# Building an antibody interface on a DUF6892 domain-containing protein

The target was a DUF6892 domain-containing protein from Pseudomonadota, and the binder was an antibody Fv, a VH paired with a VL. Here are the sequences, with residues numbered sequentially along each chain.

Target: MNDNLKLLVLGWLYLEDEMIKSQLDNIHAMGFQDLIYGDNKKYAWFACIPEVRERILAIEISDKQLARVDYLSGECCDTHSMIMPNWDGTGDEFDLESFEGIEKLTNLKCLELLQLEKVIDGHKLLEMQLTEINSCEGLSDAIVIELERRGVVFS

Starting VH and VL: VH: EVQLVESGGGLVKPGGSLRLSCAASGFLFRYKFMNWVRQAPGKGLEWVGRILPGSNNPPTDYAAPVKGRFTISRDDSKNTLYLQMNSLKSEDTAVYYCTTDIGIGRGGSVRNYWGQGTLVTVSS VL: QSVLTQPPSVSGAPGQRVTISCTGSSSNPVERYLIYWYQQLPGTAPKLIIYGNSNRPSGVPDRFSASKSGPSASLAITGLQAEDEADYYCQSGGNIFITVGVFGTGTKVTVL

Computed backbone of the complex, before any changes:
């Protein structure tokens, strides 16, 4: 699974799955924000905390957990806020570059607020059972036209 | 053109019940968790509780003063949030707002929507 | 009980700087949460003016700024104007750790 896709999936599962929530809560309890805010600060105010990103990406997600994901949003989520606490929405650090692994989200129905300009494999969306794509940017016209022909609602 | 419109406020006696509604439009209500926030006359904001998205028994959380007395529910087919208030006390007198969480989007867009509020008065 | 403590009131003359502190408790330590700030004009719903500790939504003047250091968050209003007279609330929670909805005690800003 592409790393930035995995961060979105974990961000949604934080709200839906108690085991994912517990693992993310444990990472936060390690206090890595002190590397930005504390006396032993190592990173700048708007920096990514690599130690947090590595630990979050090491979380394993079962097929049963993946089946619970019906929606992905580009709005800042808890995994993003853990990695980059002062992110203001203007950087591209969390933009998707690939849909690698998206086929594992067998119940995915809706995408919202994603910047997809960097995605090179947008055709993978044609293999999904999507019903709605809201306020996403950067998909090629050919893919948008084909998704609309298949009944996907764009707004 | 996001709108949140609360209704159902009014005068009720202590020990009574009241149900508030919040009609939502202009956003994907079914995927957003929603909050109730109240404000007693001349006092500060107090978070009441929230409900997460989900089609079956969506999770809820409540502030301690209302736990066991208040119930938040949602009907995604009607884009409507509800607050059932039971065993009402005079300290529950407040304007009740429904709100969304804060969404931070790419390009620096930020979303946080509040309704106009509905007044609940609990008076003997 | 989780409480974010703010001064009850602050005041300043037009053009001056005022600051509002927001201090957590042992059960809600400010340093571990994202901090948000709201302005509430009389008779209106609150409006978000600071998100994610220090960031301004589009349309919020740059004379509003915020920071977080140690156990305390702070909102500053420079170039104070008559329309800044309002109640101001901090809030902890949001995207991290789902103790969403802990509001500060509120601060009335008076323009002299």

Every structure and every binding effect described here was computed by a prediction model; none was measured at the bench.

The modelled site was rich in acid. D70, E75, E112 and E132 lay near the heavy chain, with D95 and E137 close to CDR-H3. Among them sat greasier surface: W12, L15, Y71, C110 and L113. The light chain covered D34, Y37, D78, M82 and the loop around D88.

In the starting pose, VH K32 and R111 made salt bridges to these acids, while VH Y31 packed on W12, Y71 and C110. On the other side, VL R32 paired with D34, and VL I96 and F97 in CDR-L3 packed on M82 and H28. This design was the first baseline.

## 1. VL G94->Y

Against the target, the G94->Y mutant was predicted to perform on par with the baseline. G94 sat in CDR-L3 without a steady target contact, and the tyrosine that replaced it found none either. A large aromatic ring that meets nothing on the target would be expected to add little. Elsewhere, VH R30 traded its salt bridge with D70 for one with E132, one acid for another. The baseline stayed as it was.

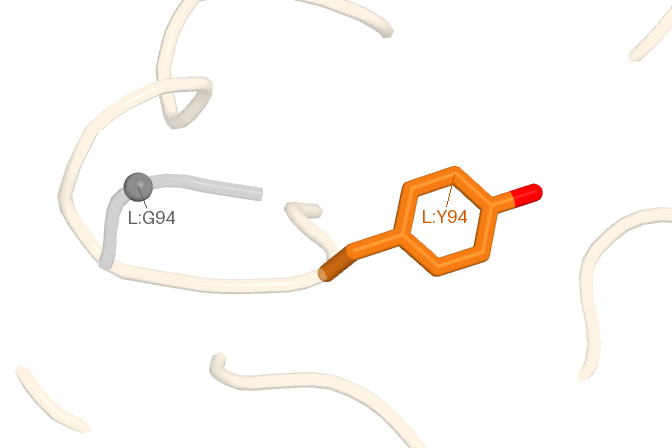
VL G94->Y, with the old side chain in gray and the new one in orange; target residues are blue in these close-ups, but none is close enough to be drawn here. Here and below, any dashes link polar atoms that lie close in one sampled model; the text counts only contacts that most of the models share.

## 2. VH L28->Q

Taken alone, the L28->Q mutant was predicted to bind the target much less tightly than the baseline. L28, in CDR-H1, had packed on E112 and N134. Q28 instead hydrogen-bonded to E132 and packed against it. The likely reason is polarity: glutamine gained a hydrogen bond but gave up the greasy character that leucine brought to this spot. VH R111 also stopped packing on L113, which may have added to the loss. L28 was kept.

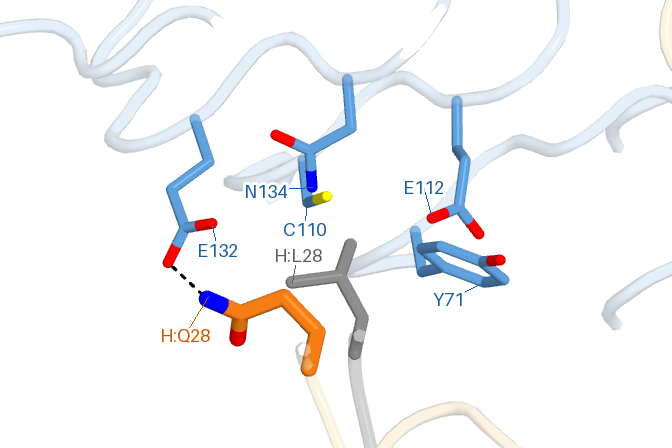
VH L28->Q, drawn with target residues Y71, C110, E112, E132 and N134.

## 3. VL G52->L

With G52->L introduced, the predicted verdict for binding was no change. G52, in CDR-L2, only grazed N86, and L52 only grazed N86 and W87. The added bulk was tolerated but made no firm new contact, which fits a flat result. In CDR-L3, N95 stopped packing on D78 and the backbone of I96 lost its hydrogen bond to the same residue, with no visible cost overall. The baseline still carried glycine.

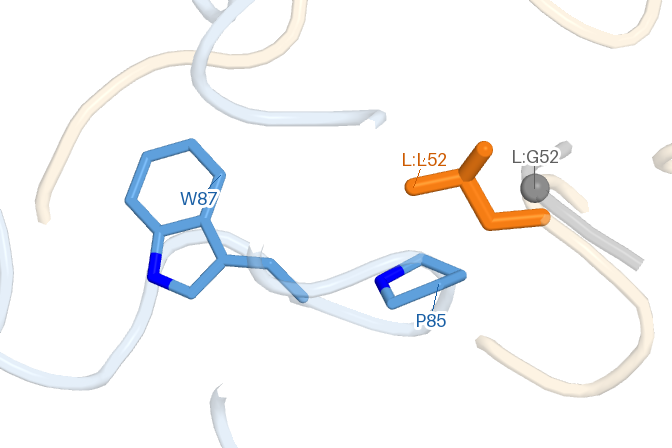
VL G52->L, drawn with target residues P85 and W87.

## 4. VH Y31->N / VL I96->A

Against the target, the Y31->N / I96->A mutant was predicted to perform far worse than the baseline. Y31 had packed on W12, Y71 and C110 from CDR-H1. I96, in CDR-L3, had packed on M82 and hydrogen-bonded to D78 through its backbone. The model could not place the mutant reliably, so there were no new contacts to read. Both swaps removed hydrophobic bulk, a plausible cause, but the pair did not show which one mattered more. Neither was carried forward.

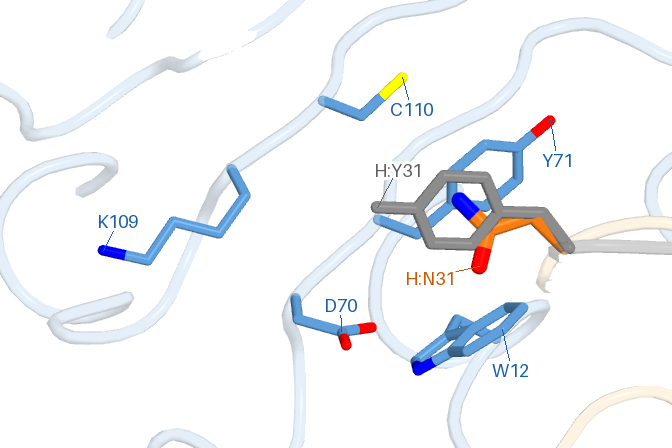
VH Y31->N, drawn with target residues W12, D70, Y71, K109 and C110.

## 5. VH R106->S / S109->R

Taken together, the R106->S / S109->R swaps were predicted to make the mutant bind more tightly than the baseline. Both sit in CDR-H3. R106 had formed a salt bridge with D95 and packed around G91 and D92; S106 kept only a hydrogen bond to D95. S109 had touched nothing steadily, whereas R109 formed a salt bridge with E137, packed on L113 and hydrogen-bonded to the backbones of L113 and S135.

In effect, the arginine charge moved from one acid to another and picked up more neighbors on the way. That may explain the gain, though the two swaps were never separated. Both entered the new baseline.

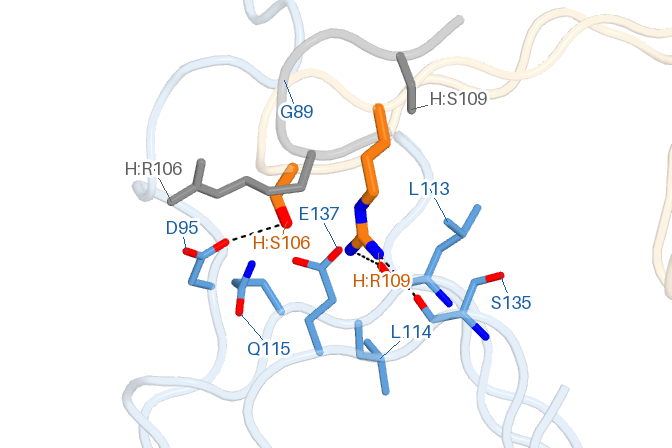
VH R106->S / S109->R, drawn with target residues G89, D95, L113, L114, Q115, S135 and E137.

## 6. VH I104->R / R111->L

With I104->R / R111->L introduced, the predicted verdict for binding was impairment. R104 gained a salt bridge with E75. L111, however, made no steady contact, where R111 had held a salt bridge with E112, packed on L113 and hydrogen-bonded to N134 and S135.

The whole pose shifted, and VH K32 lost its own salt bridge with E75. A neutral leucine cannot replace a positive charge beside E112, so that loss probably contributed, but the share owed to each swap stayed unknown. The baseline kept I104 and R111.

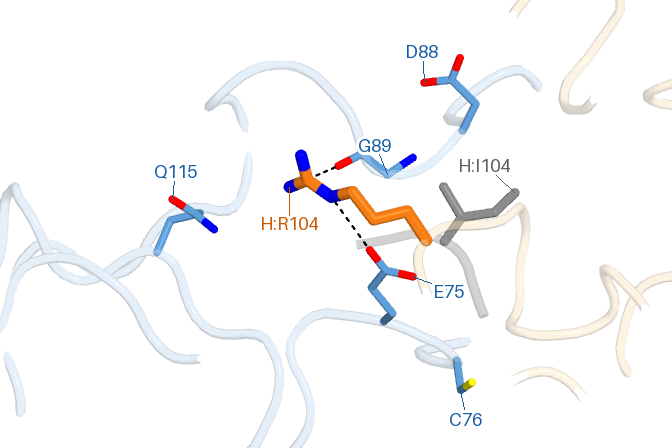
VH I104->R, drawn with target residues E75, C76, D88, G89 and Q115.

## 7. VH G103->S / R111->K

Against the target, the G103->S / R111->K mutant was predicted to perform better than the baseline. G103, in CDR-H3, had barely met E75; S103 hydrogen-bonded to it and packed on it. K111 reproduced what R111 had done: the salt bridge with E112, the packing on L113, and the hydrogen bonds to N134 and S135.

Lysine keeps the positive charge, which fits the preserved contacts. The visible addition was at S103, but the swaps came as a pair, so the credit stays shared. Both were carried forward.

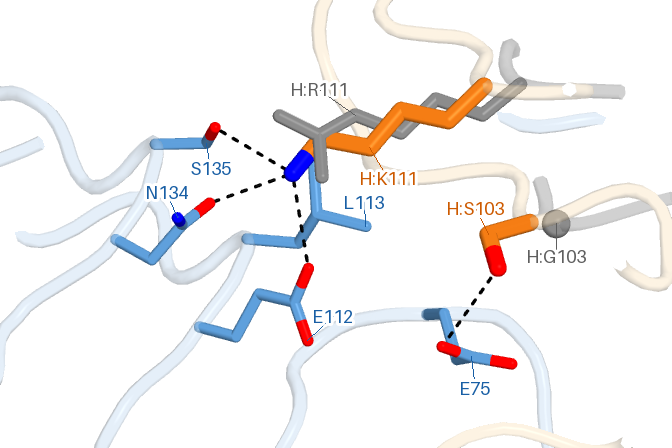
VH G103->S / R111->K, drawn with target residues E75, E112, L113, N134 and S135.

## 8. VL Y51->Q

Taken alone, the Y51->Q mutant was predicted to bind the target less tightly than the baseline. Y51 is a framework residue beside CDR-L2, and before and after the swap the side chain made only slight contact with D88. The changes appeared on the heavy chain: S106 lost its hydrogen bond to D95, and K111 lost the one to N134. How a light-chain swap led to those losses is not clear from the contacts. Y51 remained.

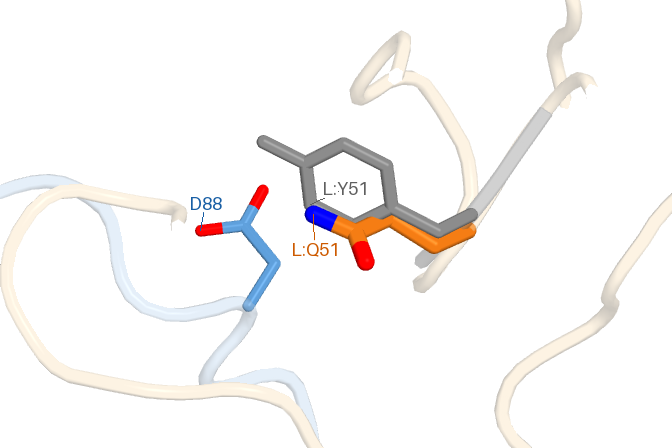
VL Y51->Q, drawn with target residue D88.

## 9. VL G52->N

With G52->N introduced, the predicted verdict for binding was a large impairment. That is surprising from the contacts alone. N52 hydrogen-bonded to the backbone of W87 and packed on D88, where G52 had barely reached D88. I96 also gained packing on D78 and M82. The one listed loss was the hydrogen bond from VH Y31 to D70, which seems too small to account for the drop. The contacts leave this result unexplained, and glycine stayed in the baseline.

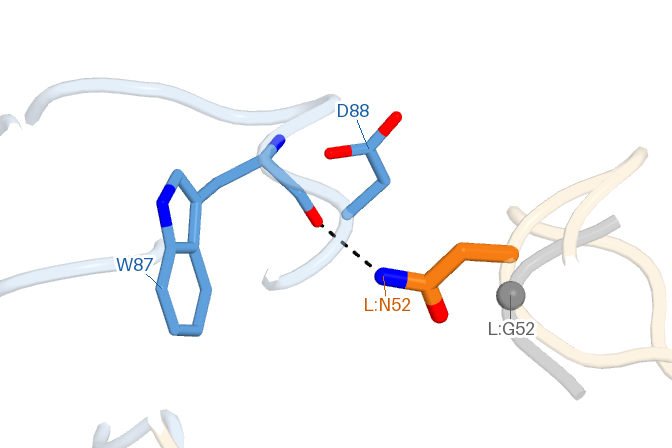
VL G52->N, drawn with target residues W87 and D88.

## 10. VH L28->H / VL N55->K

Against the target, the L28->H / N55->K mutant was predicted to perform far worse than the baseline. L28 had been packing on E112, E132 and N134, and N55, in CDR-L2, had hydrogen-bonded to D88. No reliable placement emerged for the mutant, so its contacts could not be compared. Histidine is more polar than leucine, which may have hurt at position 28, but this pair could not assign the blame. Neither swap was kept.

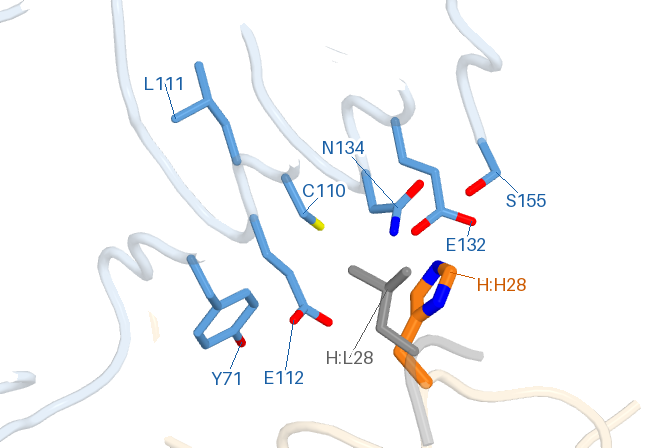
VH L28->H, drawn with target residues Y71, C110, L111, E112, E132, N134 and S155.

## 11. VL G101->P

Taken alone, the G101->P mutant was predicted to bind the target more tightly than the baseline. Neither G101 nor P101, in CDR-L3, made a steady target contact. The differences lay nearby in the loop: I96 now packed on C77 and D78, and F97 packed on K21. Proline is stiffer than glycine, so it may have favored a loop shape that suits those neighbors, though the contacts cannot prove it. P101 joined the baseline.

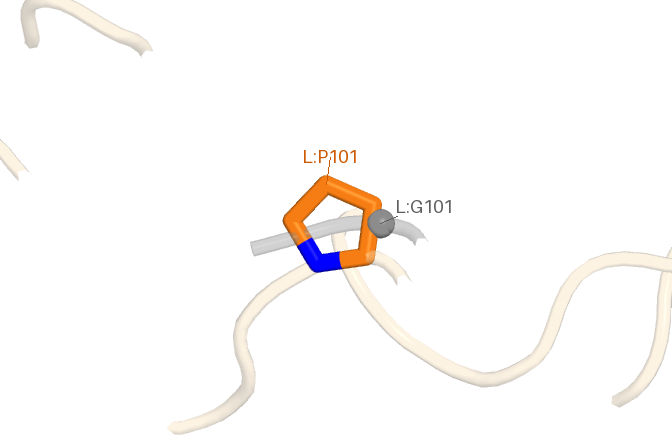
VL G101->P, with no target residue close enough to be drawn.

## 12. VH I104->V

With I104->V introduced, the predicted verdict for binding was no change. I104 had shared a backbone-to-backbone hydrogen bond with C76. V104 lost it and packed on G89 instead, while VL I98 gained packing on M82. Valine is slightly smaller but just as greasy, which fits an even trade. The baseline kept isoleucine.

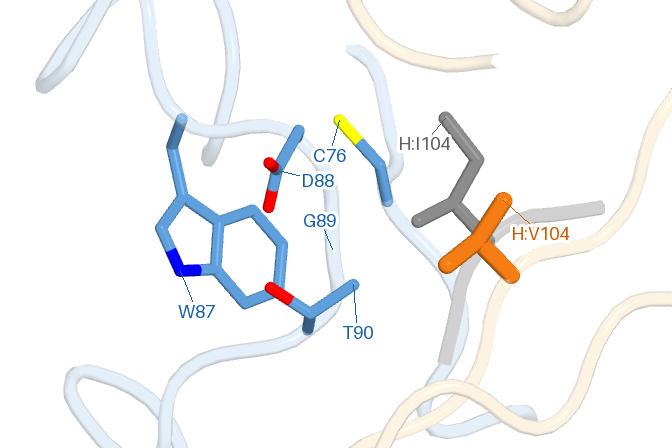
VH I104->V, drawn with target residues C76, W87, D88, G89 and T90.

## 13. VL N55->K

Against the target, the N55->K mutant was predicted to perform on par with the baseline. N55 had hydrogen-bonded to D88, both side chain and backbone. K55 packed on D88 and hydrogen-bonded to T90. Both side chains are polar, and each found partners here, a reasonable account of the tie. It also made L28->H the likelier culprit in the earlier pair, although the baseline had changed since then. N55 stayed.

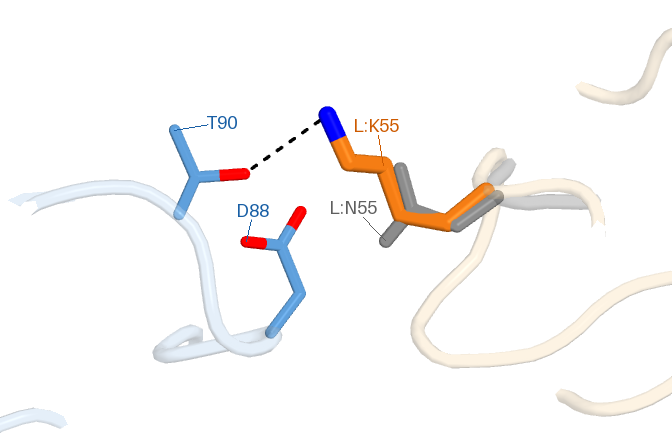
VL N55->K, drawn with target residues D88 and T90.

## 14. VH L28->M

Taken alone, the L28->M mutant was predicted to bind the target as tightly as the baseline. L28 had packed on E112, E132 and N134; M28 packed on Y71, C110 and E132. The neighbors changed, but a hydrophobic side chain of similar size still filled the space, which probably explains the even result. Leucine was retained.

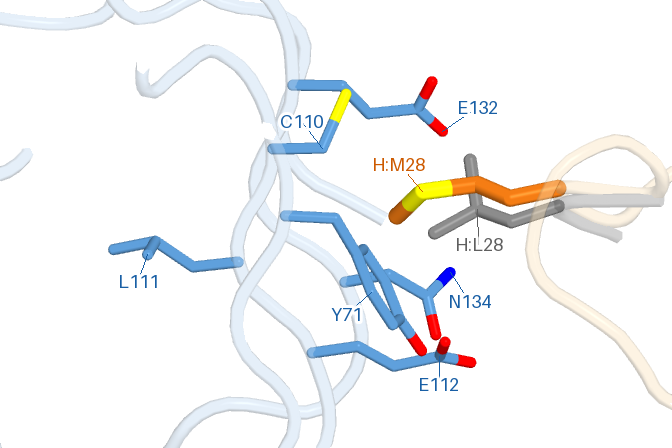
VH L28->M, drawn with target residues Y71, C110, L111, E112, E132 and N134.

## 15. VL N55->L / N95->F

With N55->L / N95->F introduced, the predicted verdict for binding was impairment. L55 packed on D88 and T90 but lost both hydrogen bonds to D88. F95, in CDR-L3, packed on C76, which N95 had barely met. Leucine cannot hydrogen-bond through its side chain, a likely handicap beside an aspartate, but F95 may share the blame. The baseline stood.

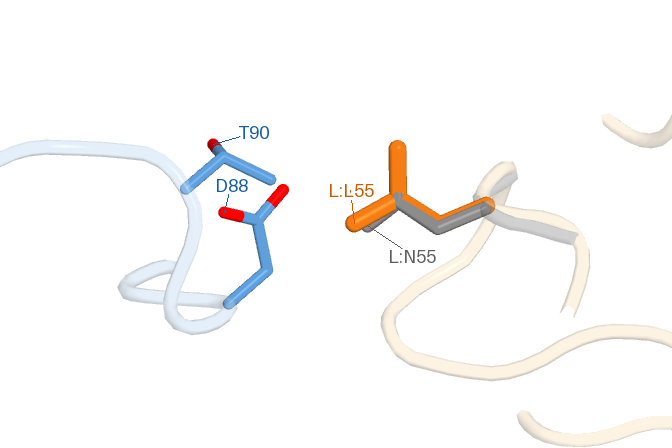
VL N55->L, drawn with target residues D88 and T90.

## The design that came out ahead

The best design overall was the G101->P mutant, which also carried S103, S106, R109 and K111 in VH. It was predicted to bind far better than the starting design.

Final VH and VL: VH: EVQLVESGGGLVKPGGSLRLSCAASGFLFRYKFMNWVRQAPGKGLEWVGRILPGSNNPPTDYAAPVKGRFTISRDDSKNTLYLQMNSLKSEDTAVYYCTTDISIGSGGRVKNYWGQGTLVTVSS VL: QSVLTQPPSVSGAPGQRVTISCTGSSSNPVERYLIYWYQQLPGTAPKLIIYGNSNRPSGVPDRFSASKSGPSASLAITGLQAEDEADYYCQSGGNIFITVPVFGTGTKVTVL

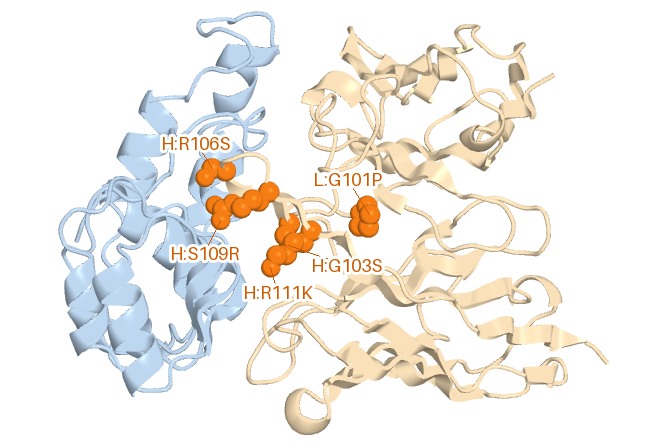
The whole final complex, with the target in pale blue, the binder in pale orange, and the side chains that differ from the start shown as orange spheres.

## What this target wants from a binder

The predictions favor a hydrophobic side chain at VH 28. Leucine and methionine tied, glutamine fell far behind, and histidine probably did too, though it was tried only alongside another swap. At VH 31, tyrosine packs on W12, Y71 and C110; keeping it looks wise, although its loss was tested only together with that of VL I96.

CDR-H3 should bring positive charge to the acids. Lysine or arginine at VH 111 suits E112, and arginine at 109 reaches L113 and the E137 area. Small polar serines at 103 and 106 fit beside E75 and D95. These residues arrived in pairs, so their separate worth is unproven. At 104, isoleucine and valine were interchangeable; arginine came with a worse result, but in a pair.

On the light chain, keep Y51, and keep glycine or leucine at 52 while avoiding asparagine. Position 55 accepts asparagine or lysine near D88; leucine is doubtful. Keep I96 and F97 packed around D78 and K21, with P101 behind them. Position 94 made no target contact even as tyrosine, so it offers little to gain.

Above all, the predictions favor matching the acids with positive or polar groups while keeping the greasy contacts between them. A new contact alone is no guarantee, as VL N52 showed.